Shaping a nanobody against a YceI-like protein

The target is a lipid/polyisoprenoid-binding YceI-like domain-containing protein from Bacteroidota. The site lies mostly on its beta strands, where hydrophobic side chains sit among acidic and basic ones.

Target sequence: MNNKILRSYFILIIAPLFFSCRGAVKDENQKNASVSAVTAGQKYIIDTKESVVTWEGSMLFGFDEQHIGYVYMSNGGLFIEKDQLVGGAVEIDMRTIEYKDKETKNSPVHHLKSPDFFDVEKFPISTFVITGVESVVNQNLKVTGKLTIKGVTNTITFPAKMEVKDGIVTANGKVMIDRTKWGIRYRSGKFYENLADQTVSDDIDLLMKIVAKK

Starting nanobody: QVQLQESGGGLVQAGGSLRLSCTTSGFISRRRAYSWFRQAPGEEREFVGAIRWKGLSIDYADSVEGRFTISRDNAKNTFYLQMNSLKTEDTAVYYCARQFLSLSRSRDDFDYDVWGQGTQVTVSS

Here is the predicted structure of the unmutated complex.
């Protein structure tokens, strides 16, 4: 697992896509060697205690409240060159799924971990590996990468915001995913009829808060 | 899919008043904030104010507090921005937006994912 993630991360960095230089600013200074020099000590380690993924899901019709909770990273790193994100990978420990409302009797956590959803016992780790980064404006980025959940890999692209200050990287990313692309079909209106008010939205909103340190 | 639509923009003289409306096409999330932002030509989008149905607060940017009021009509799935004592610097395109997640508070436009198309407000001197 770690070897594959690290090797894929390296391949992304070394790949001639030159994603660190796809940003408009770097077009002017075309530094071919920047991809090869990514190992020049600019790796920032994910702080697994300060980093979190917030998730929100909902029923499609007649929903009373939206369901919100968290899941945590077990490992990962970001590669930064001249205050620019050039690569990275994270492991998400699906066993850490938790629900925001600790007082409820109707927590979805056991169901989310079951084979109907994430099947966490068989697939305890999800991964995200950055394959491309575009700088936009004012610390805004567009991040492309491969998200693996439940053994299924899909490419996603999402907006992010990043700041590097005093040896600490802080970043926020937001993405809406369609869970059915990872084979999670529980009460999906795409695959089952006559669900009515029991239809569960295919969309899951994810907010990633990342802290990484040298 | 939730959609937002603004209306009520127009031309008004300084010192005047204008009321903007934001209508939702879907169910209103009781936990997500609904907000007004504005963008003047050549400037970044700026937070104006936010309201939510549950767990409430109404939050205003310092530049409009005391002059602008956000309210809602639950029966019409509509919320409003009442703008009083308008100044020329209030000239902008005004947007309504829905918060991406059910966050406690946010003034950052990054935290909003459903946006209306905007309505122009022009304040003449």
């Amino acid at each position: 697992m770690n070897n594959k993630i690290l090797r894929s991360y390296f391949i992304l960095i070394i790949a001639p896509l030159f994603f660190s230089c796809r940003g408009a600013v770097k077009d002017e200074n075309q530094k071919n060697a920047s991809v090869s020099a990514v190992t020049a000590g600019q790796k920032y380690i994910i702080d697994t205690k300060e980093s979190v993924v917030t998730w929100e899901g909902s029923m499609l019709f007649g929903f009373d409240e939206q369901h919100i909770g968290y899941v945590y990273m077990s490992n990962g790193g970001l590669f930064i060159e001249k205050d620019q994100l050039v690569g990275g990978a994270v492991e998400i420990d699906m066993r850490t799924i938790e629900y925001k409302d600790k007082e409820t009797k109707n927590s979805p956590v056991h169901h989310l971990k079951s084979p109907d959803f994430f099947d966490v016992e068989k697939f305890p780790i999800s991964t995200f590996v950055i394959t491309g980064v575009e700088s936009v404006v004012n610390q805004n980025l567009k991040v492309t990468g491969k998200l693996t959940i439940k053994g299924v890999t899909n490419t996603i692209t999402f907006p992010a915001k990043m700041e590097v200050k005093d040896g600490i990287v802080t970043a926020n990313g937001k993405v809406m995913i369609d869970r059915t692309k990872w084979g999670i079909r529980y009460r999906s209106g795409k695959f089952y009829e006559n669900l009515a008010d029991q239809t569960v939205s295919d969309d899951i909103d994810l907010l990633m808060k990342i802290v990484a340190k040298k | 899919q939730v959609q937002l639509q603004e209306s009520g923009g127009g031309l008004v003289q300084a010192g005047g008043s204008l009321r903007l409306s934001c209508t939702t096409s879907g169910f209103i999330s009781r936990r997500r904030a609904y907000s007004w932002f504005r963008q003047a030509p050549g400037e970044e989008r700026e937070f104006v104010g936010a309201i939510r149905w549950k767990g409430l607060s109404i939050d205003y940017a310092d530049s409009v507090e005391g002059r602008f009021t956000i309210s809602r009509d639950n029966a019409k799935n509509t919320f409003y921005l009442q703008m009083n004592s308008l100044k020329t610097e209030d000239t902008a395109v005004y947007y309504c937006a829905r918060q991406f997640l059910s966050l406690s508070r946010s003034r950052d436009d990054f935290d909003y994912d459903v946006w209306g198309q905007g309505t122009q407000v022009t304040v003449s001197s």

Every structure and every effect on binding described here is computed rather than measured. Residues are numbered sequentially along each chain, not by an antibody scheme.

The starting nanobody docks mainly through its CDR3 loop, with salt bridges from CDR1. Each round makes substitutions in the best design so far, called the template, and they carry forward only if the variant does better.

Round 1 changes D to E at position 109 in CDR3, and the variant is expected to be a weaker binder. The aspartate has no steady target contact and the variant cannot be placed reliably, so the contacts offer no explanation.

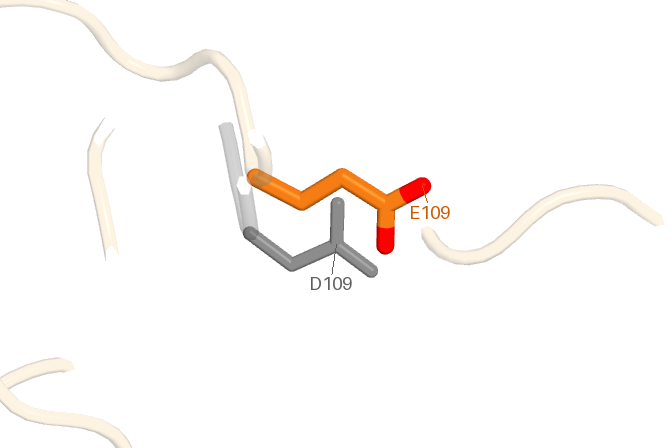
D to E at position 109, with the old side chain gray and the new one orange; target residues, blue in close-ups, are too distant to appear here. Only one of the repeated predictions is pictured each time, with dashes for its possible hydrogen bonds; a bond that most other predictions lack is treated as absent in the text.

Round 2 pairs F to I at position 100 with D to P at position 109, and the modelled interface deteriorates sharply. In the template, CDR3's F100 rests against target K174, V175 and D205. The variant has no dependable docking, and either lost packing or a proline-constrained loop could be responsible.

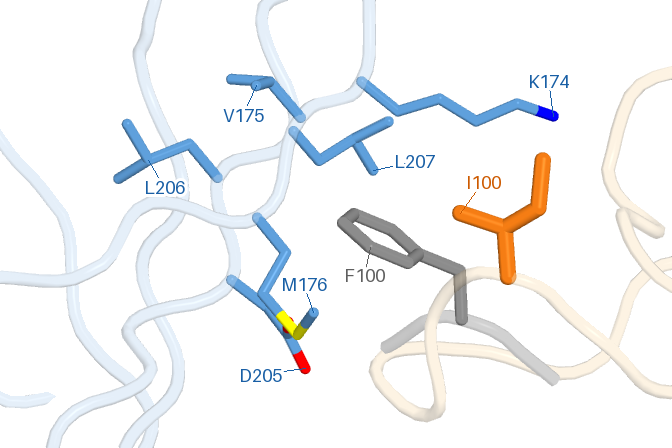
F to I at position 100, with target K174, V175 and D205.

Round 3 tries F to R at position 100 alone, which is strongly disfavored by the calculation. No convincing complex emerges. Although target D205 offers arginine an opposite charge, this spot probably needs the hydrophobic ring more.

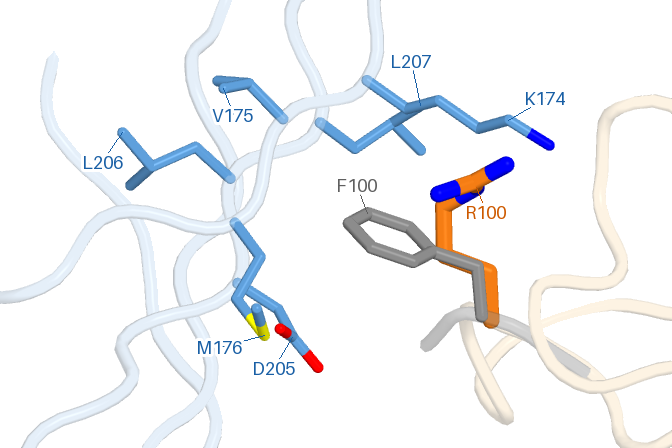
F to R at position 100, overlaid on the earlier pose beside target K174, V175 and D205.

In round 4, D to Q at position 111 in CDR3 leaves predicted binding about the same. The aspartate grazes target K174 and the glutamine grazes target L207, apparently trading one marginal contact for another. The template stays.

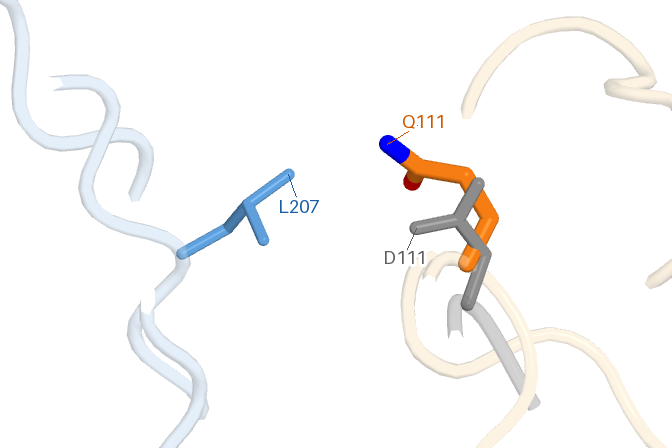
D to Q at position 111, near target L207.

Round 5, F to Y at position 110 in CDR3, is predicted to diminish binding. The phenylalanine lies across target P159 to K161 and N172 to K174, with a backbone hydrogen bond to K174. The variant's placement is uncertain, but the added hydroxyl may fit this patch poorly.

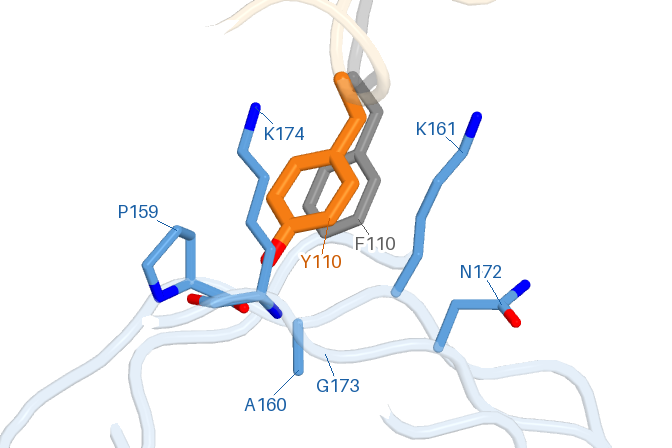
F to Y at position 110, overlaid on the earlier pose among target P159 to K161 and N172 to K174.

Round 6 combines L to F at position 103 with F to E at position 110, and the modelled interaction gets much weaker. CDR3's L103 only brushes target L207, so putting a charge in place of the well-packed F110 seems the likelier cause. With paired substitutions and no reliable structure, that remains an inference.

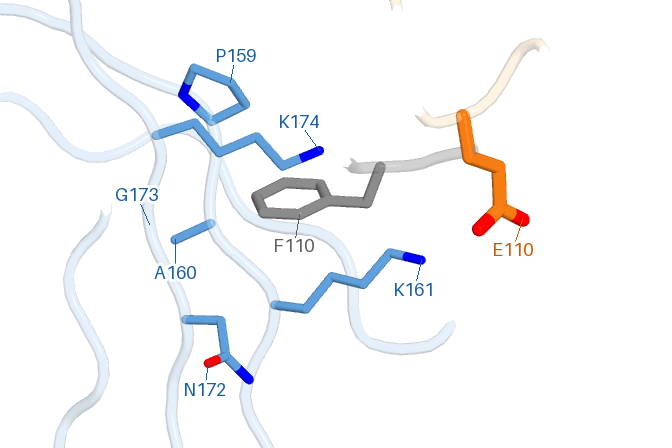
F to E at position 110, with target P159, K161 and K174.

Round 7 makes S to D at position 29 in CDR1 and S to T at position 57 in CDR2, a pair disfavored by the calculation. Neither serine consistently touches the target and the variant's docking is unresolved, leaving the loss unexplained.

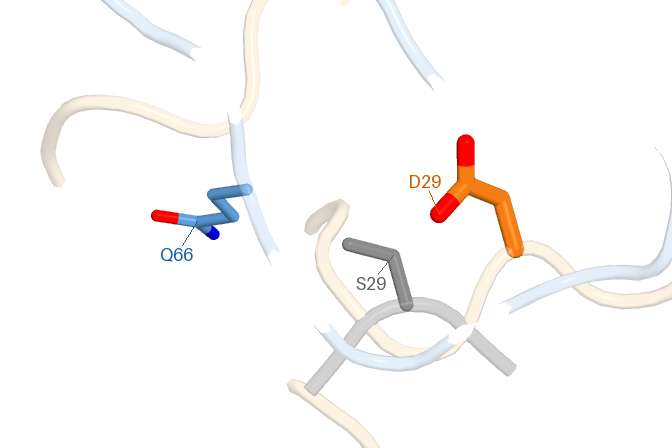
S to D at position 29, near target Q66.

Round 8 changes R to K at position 32 in CDR1 and is predicted to boost binding. The contacts do not show why: the arginine's salt bridge to target D205 fades to a faint touch, and binder R30 loses its bridge to target D64. The lysine enters the template.

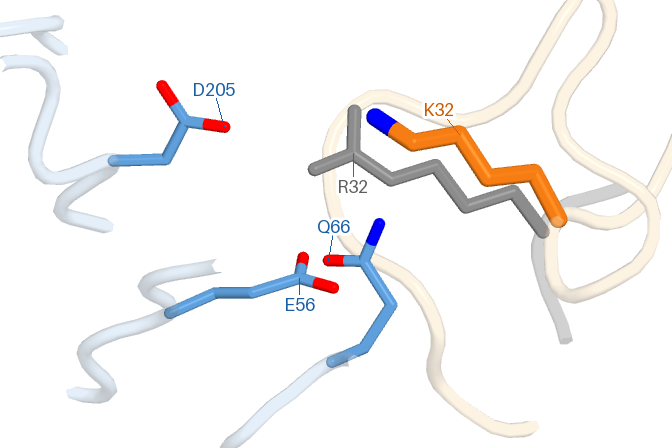
R to K at position 32, with target E56, Q66 and D205.

Round 9 brings S to E at position 102 and F to M at position 110, and the result is expected to be a much weaker binder. CDR3's S102 hydrogen-bonds to target E56, which could repel a glutamate, while methionine removes the ring at 110. No trustworthy pose is available, and both may contribute.

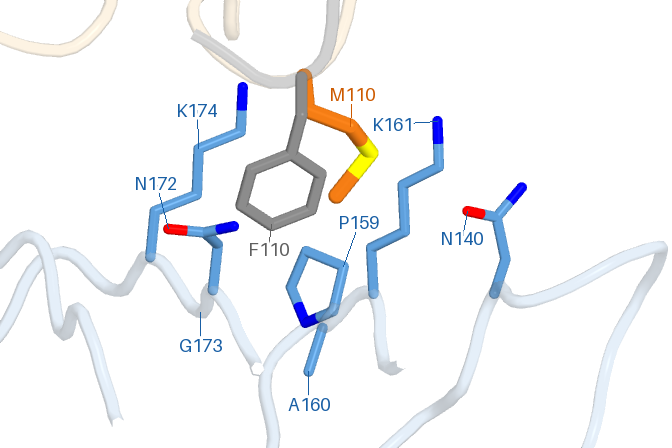
F to M at position 110, with target P159, K161, N172 and K174.

In round 10, with A to P at position 33 in CDR1 and S to T at position 57, the modelled interface improves. Neither position holds a target contact before or after. Proline might steady the loop, but its effect is not isolated. Both substitutions carry forward.

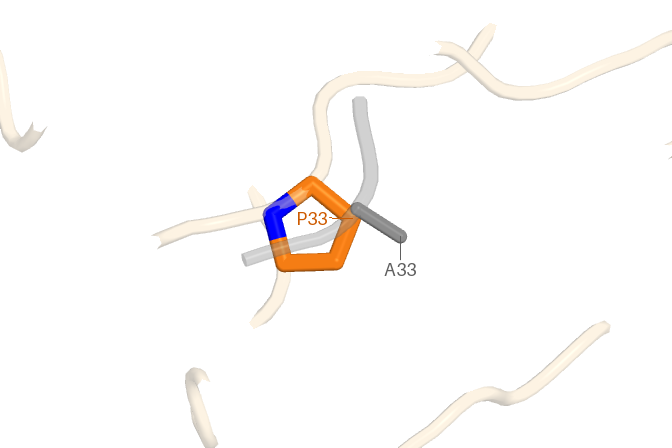
A to P at position 33, with no target residue close enough to draw.

Round 11 tests R to F at position 31 in CDR1, and the modelled interaction gets weaker. In the current template, R31 lies against target D64 and Q66, making a salt bridge to D64 and a hydrogen bond to its backbone. Phenylalanine keeps only the packing, suggesting that the polar bonds matter.

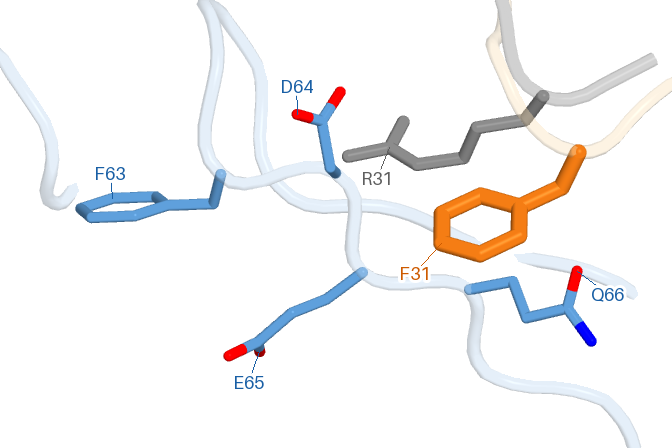
R to F at position 31, beside target F63 to Q66.

Round 12, D to Y at position 111, is predicted to diminish binding. By now the aspartate forms a salt bridge with target K209, which tyrosine trades for packing against target L207. The charge pair appears more valuable, even though binder K32 gains a bridge to target D205.

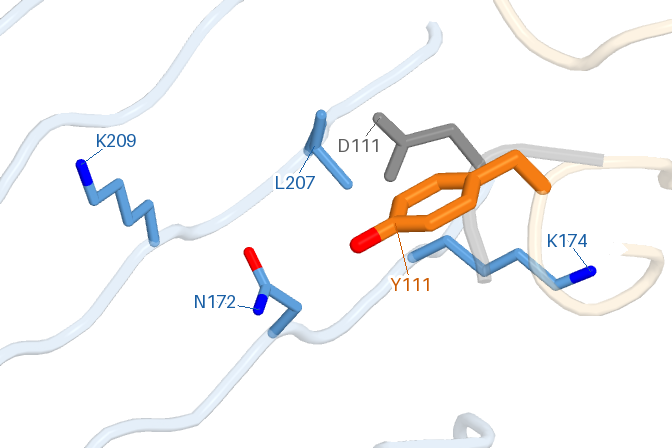
D to Y at position 111, with target L207 and K209.

Round 13 joins L to F at position 101 with D to Y at position 109, and the modelled interface deteriorates greatly. CDR3's L101 nestles among target T54, E56, D205 and L207, and binder D109 now pairs with target K161. Crowding or a lost salt bridge could be to blame, though the variant cannot be positioned with confidence.

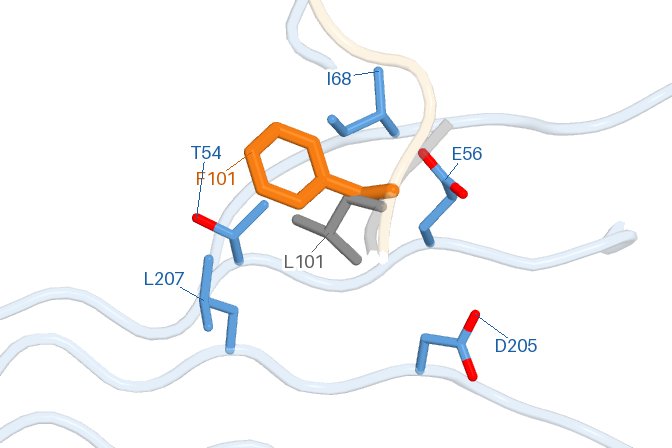
L to F at position 101, overlaid on the earlier pose with target T54, E56, D205 and L207.

Round 14 makes I to T at position 28 in CDR1 and S to Y at position 104 in CDR3, and the variant is expected to be a stronger binder. Position 28 has no lasting contact either way. The serine skims target I68 and K100, whereas tyrosine settles against target L207. That hydrophobic contact plausibly helps, but the substitutions are tested only together. Both join the template.

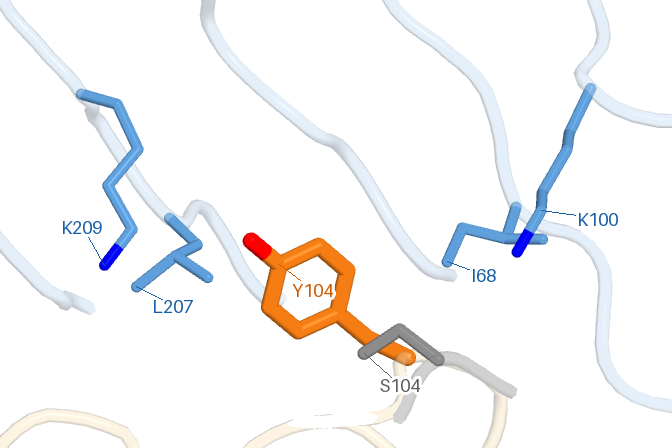
S to Y at position 104, with target I68, K100, L207 and K209.

Round 15 combines K to R at position 32 with Y to F at position 112 in CDR3, and the modelled interaction is essentially unchanged. Either basic residue now bridges to target D205. Position 112 bonds to target K174 through the backbone, which needs no hydroxyl. The template is kept.

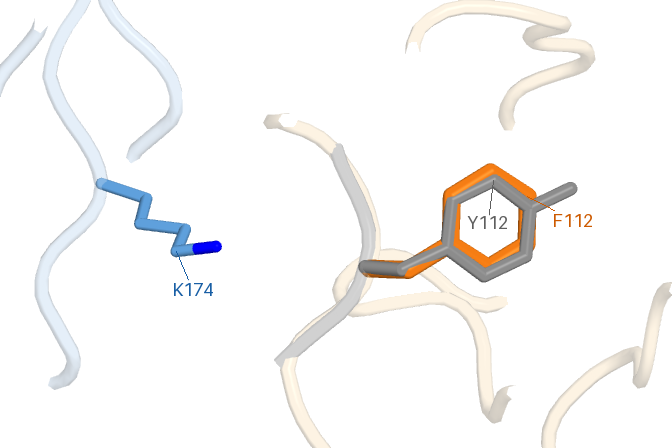
Y to F at position 112, beside target K174.

Round 16, F to Q at position 110, is strongly disfavored by the calculation. Glutamine keeps the backbone bond to target K174, but its packing shrinks to K161 alone. Binder L103 and Y112 lose backbone bonds to target K100 and K174, and new contacts from binder F100 and Y104 do not compensate. The ring may help seat the whole loop.

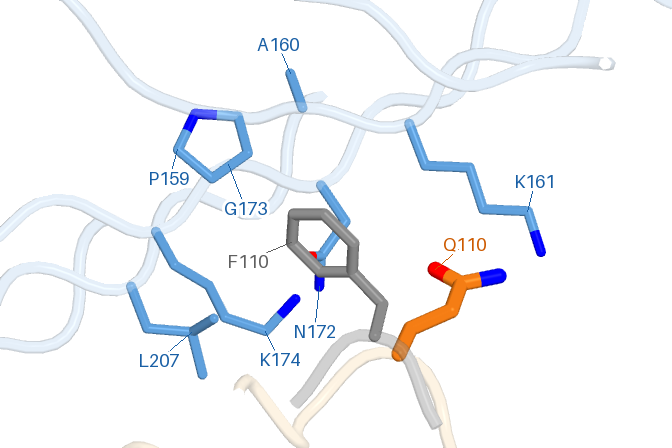
F to Q at position 110, with target P159 to K161 and N172 to K174.

Round 17 pairs S to T at position 102 with F to M at position 110, and the modelled interface deteriorates. Threonine keeps the bonds to target E56 but swaps a hydrogen bond to target Q66 for packing. Methionine covers only target K161 and N172, and binder Y112 again loses its backbone bond. The loss is milder than in round 9, hinting that threonine suits 102 better than glutamate, although the templates differ.

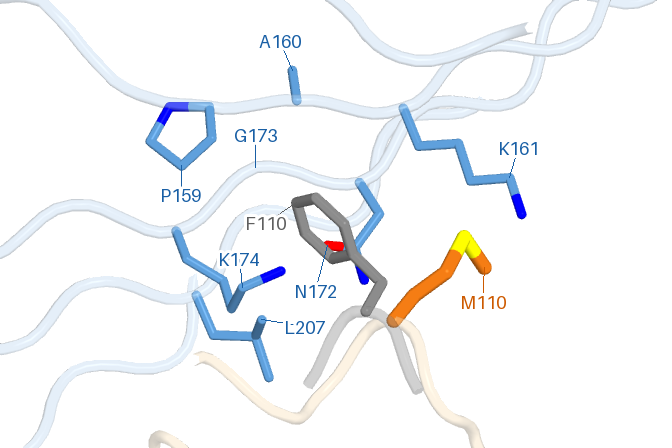
F to M at position 110, with target K161, N172, K174 and L207.

In round 18, R to K at position 31 leaves predicted binding about level. Lysine gives up contact with target Q66 but retains the salt bridge to target D64. Read alongside round 11, this points to positive charge as the useful feature. The template keeps arginine.

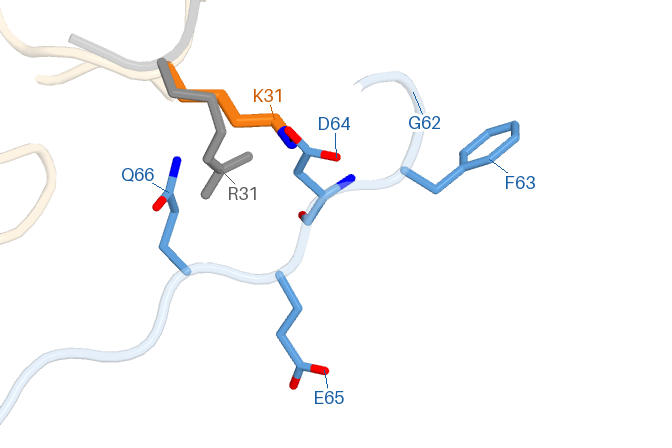
R to K at position 31, beside target G62 to Q66.

The best design is the template from round 14, which is expected to be a much stronger binder than the start and has a confidently modelled interface. It carries I to T at position 28, R to K at 32, A to P at 33, S to T at 57 and S to Y at 104.

Final nanobody: QVQLQESGGGLVQAGGSLRLSCTTSGFTSRRKPYSWFRQAPGEEREFVGAIRWKGLTIDYADSVEGRFTISRDNAKNTFYLQMNSLKTEDTAVYYCARQFLSLYRSRDDFDYDVWGQGTQVTVSS

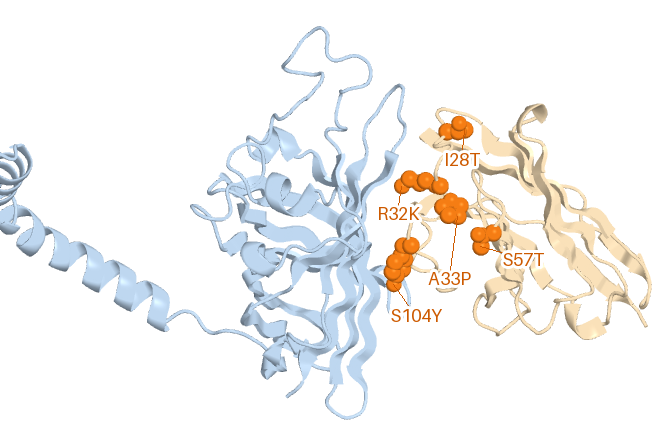
The final complex, with the target pale blue, the binder pale orange and side chains that differ from the start as orange spheres.

Against this target, the predictions favor a hydrophobic CDR3 laid across the strands. The clearest preferences are phenylalanine at binder position 110, over target P159 to K161 and N172 to K174, and at 100, against target K174, V175 and D205. Paired substitutions give softer support to leucine at 101, a small hydrogen-bonding residue at 102 facing target E56, and tyrosine at 104 on target L207. Binder L103 and Y112 add backbone hydrogen bonds.

Around that core, the predictions favor complementary charges: basic residues at binder positions 31 and 32 for target D64 and D205, and aspartates at 108, 109 and 111 for target K161 and K209. They disfavor replacing either phenylalanine, especially with a charged or strongly polar side chain, exchanging the salt bridges at 31 or 111 for aromatic packing, and lengthening the aspartate at 109. The predicted gain from P33 with T57 suggests that binder positions without steady target contacts deserve attention too.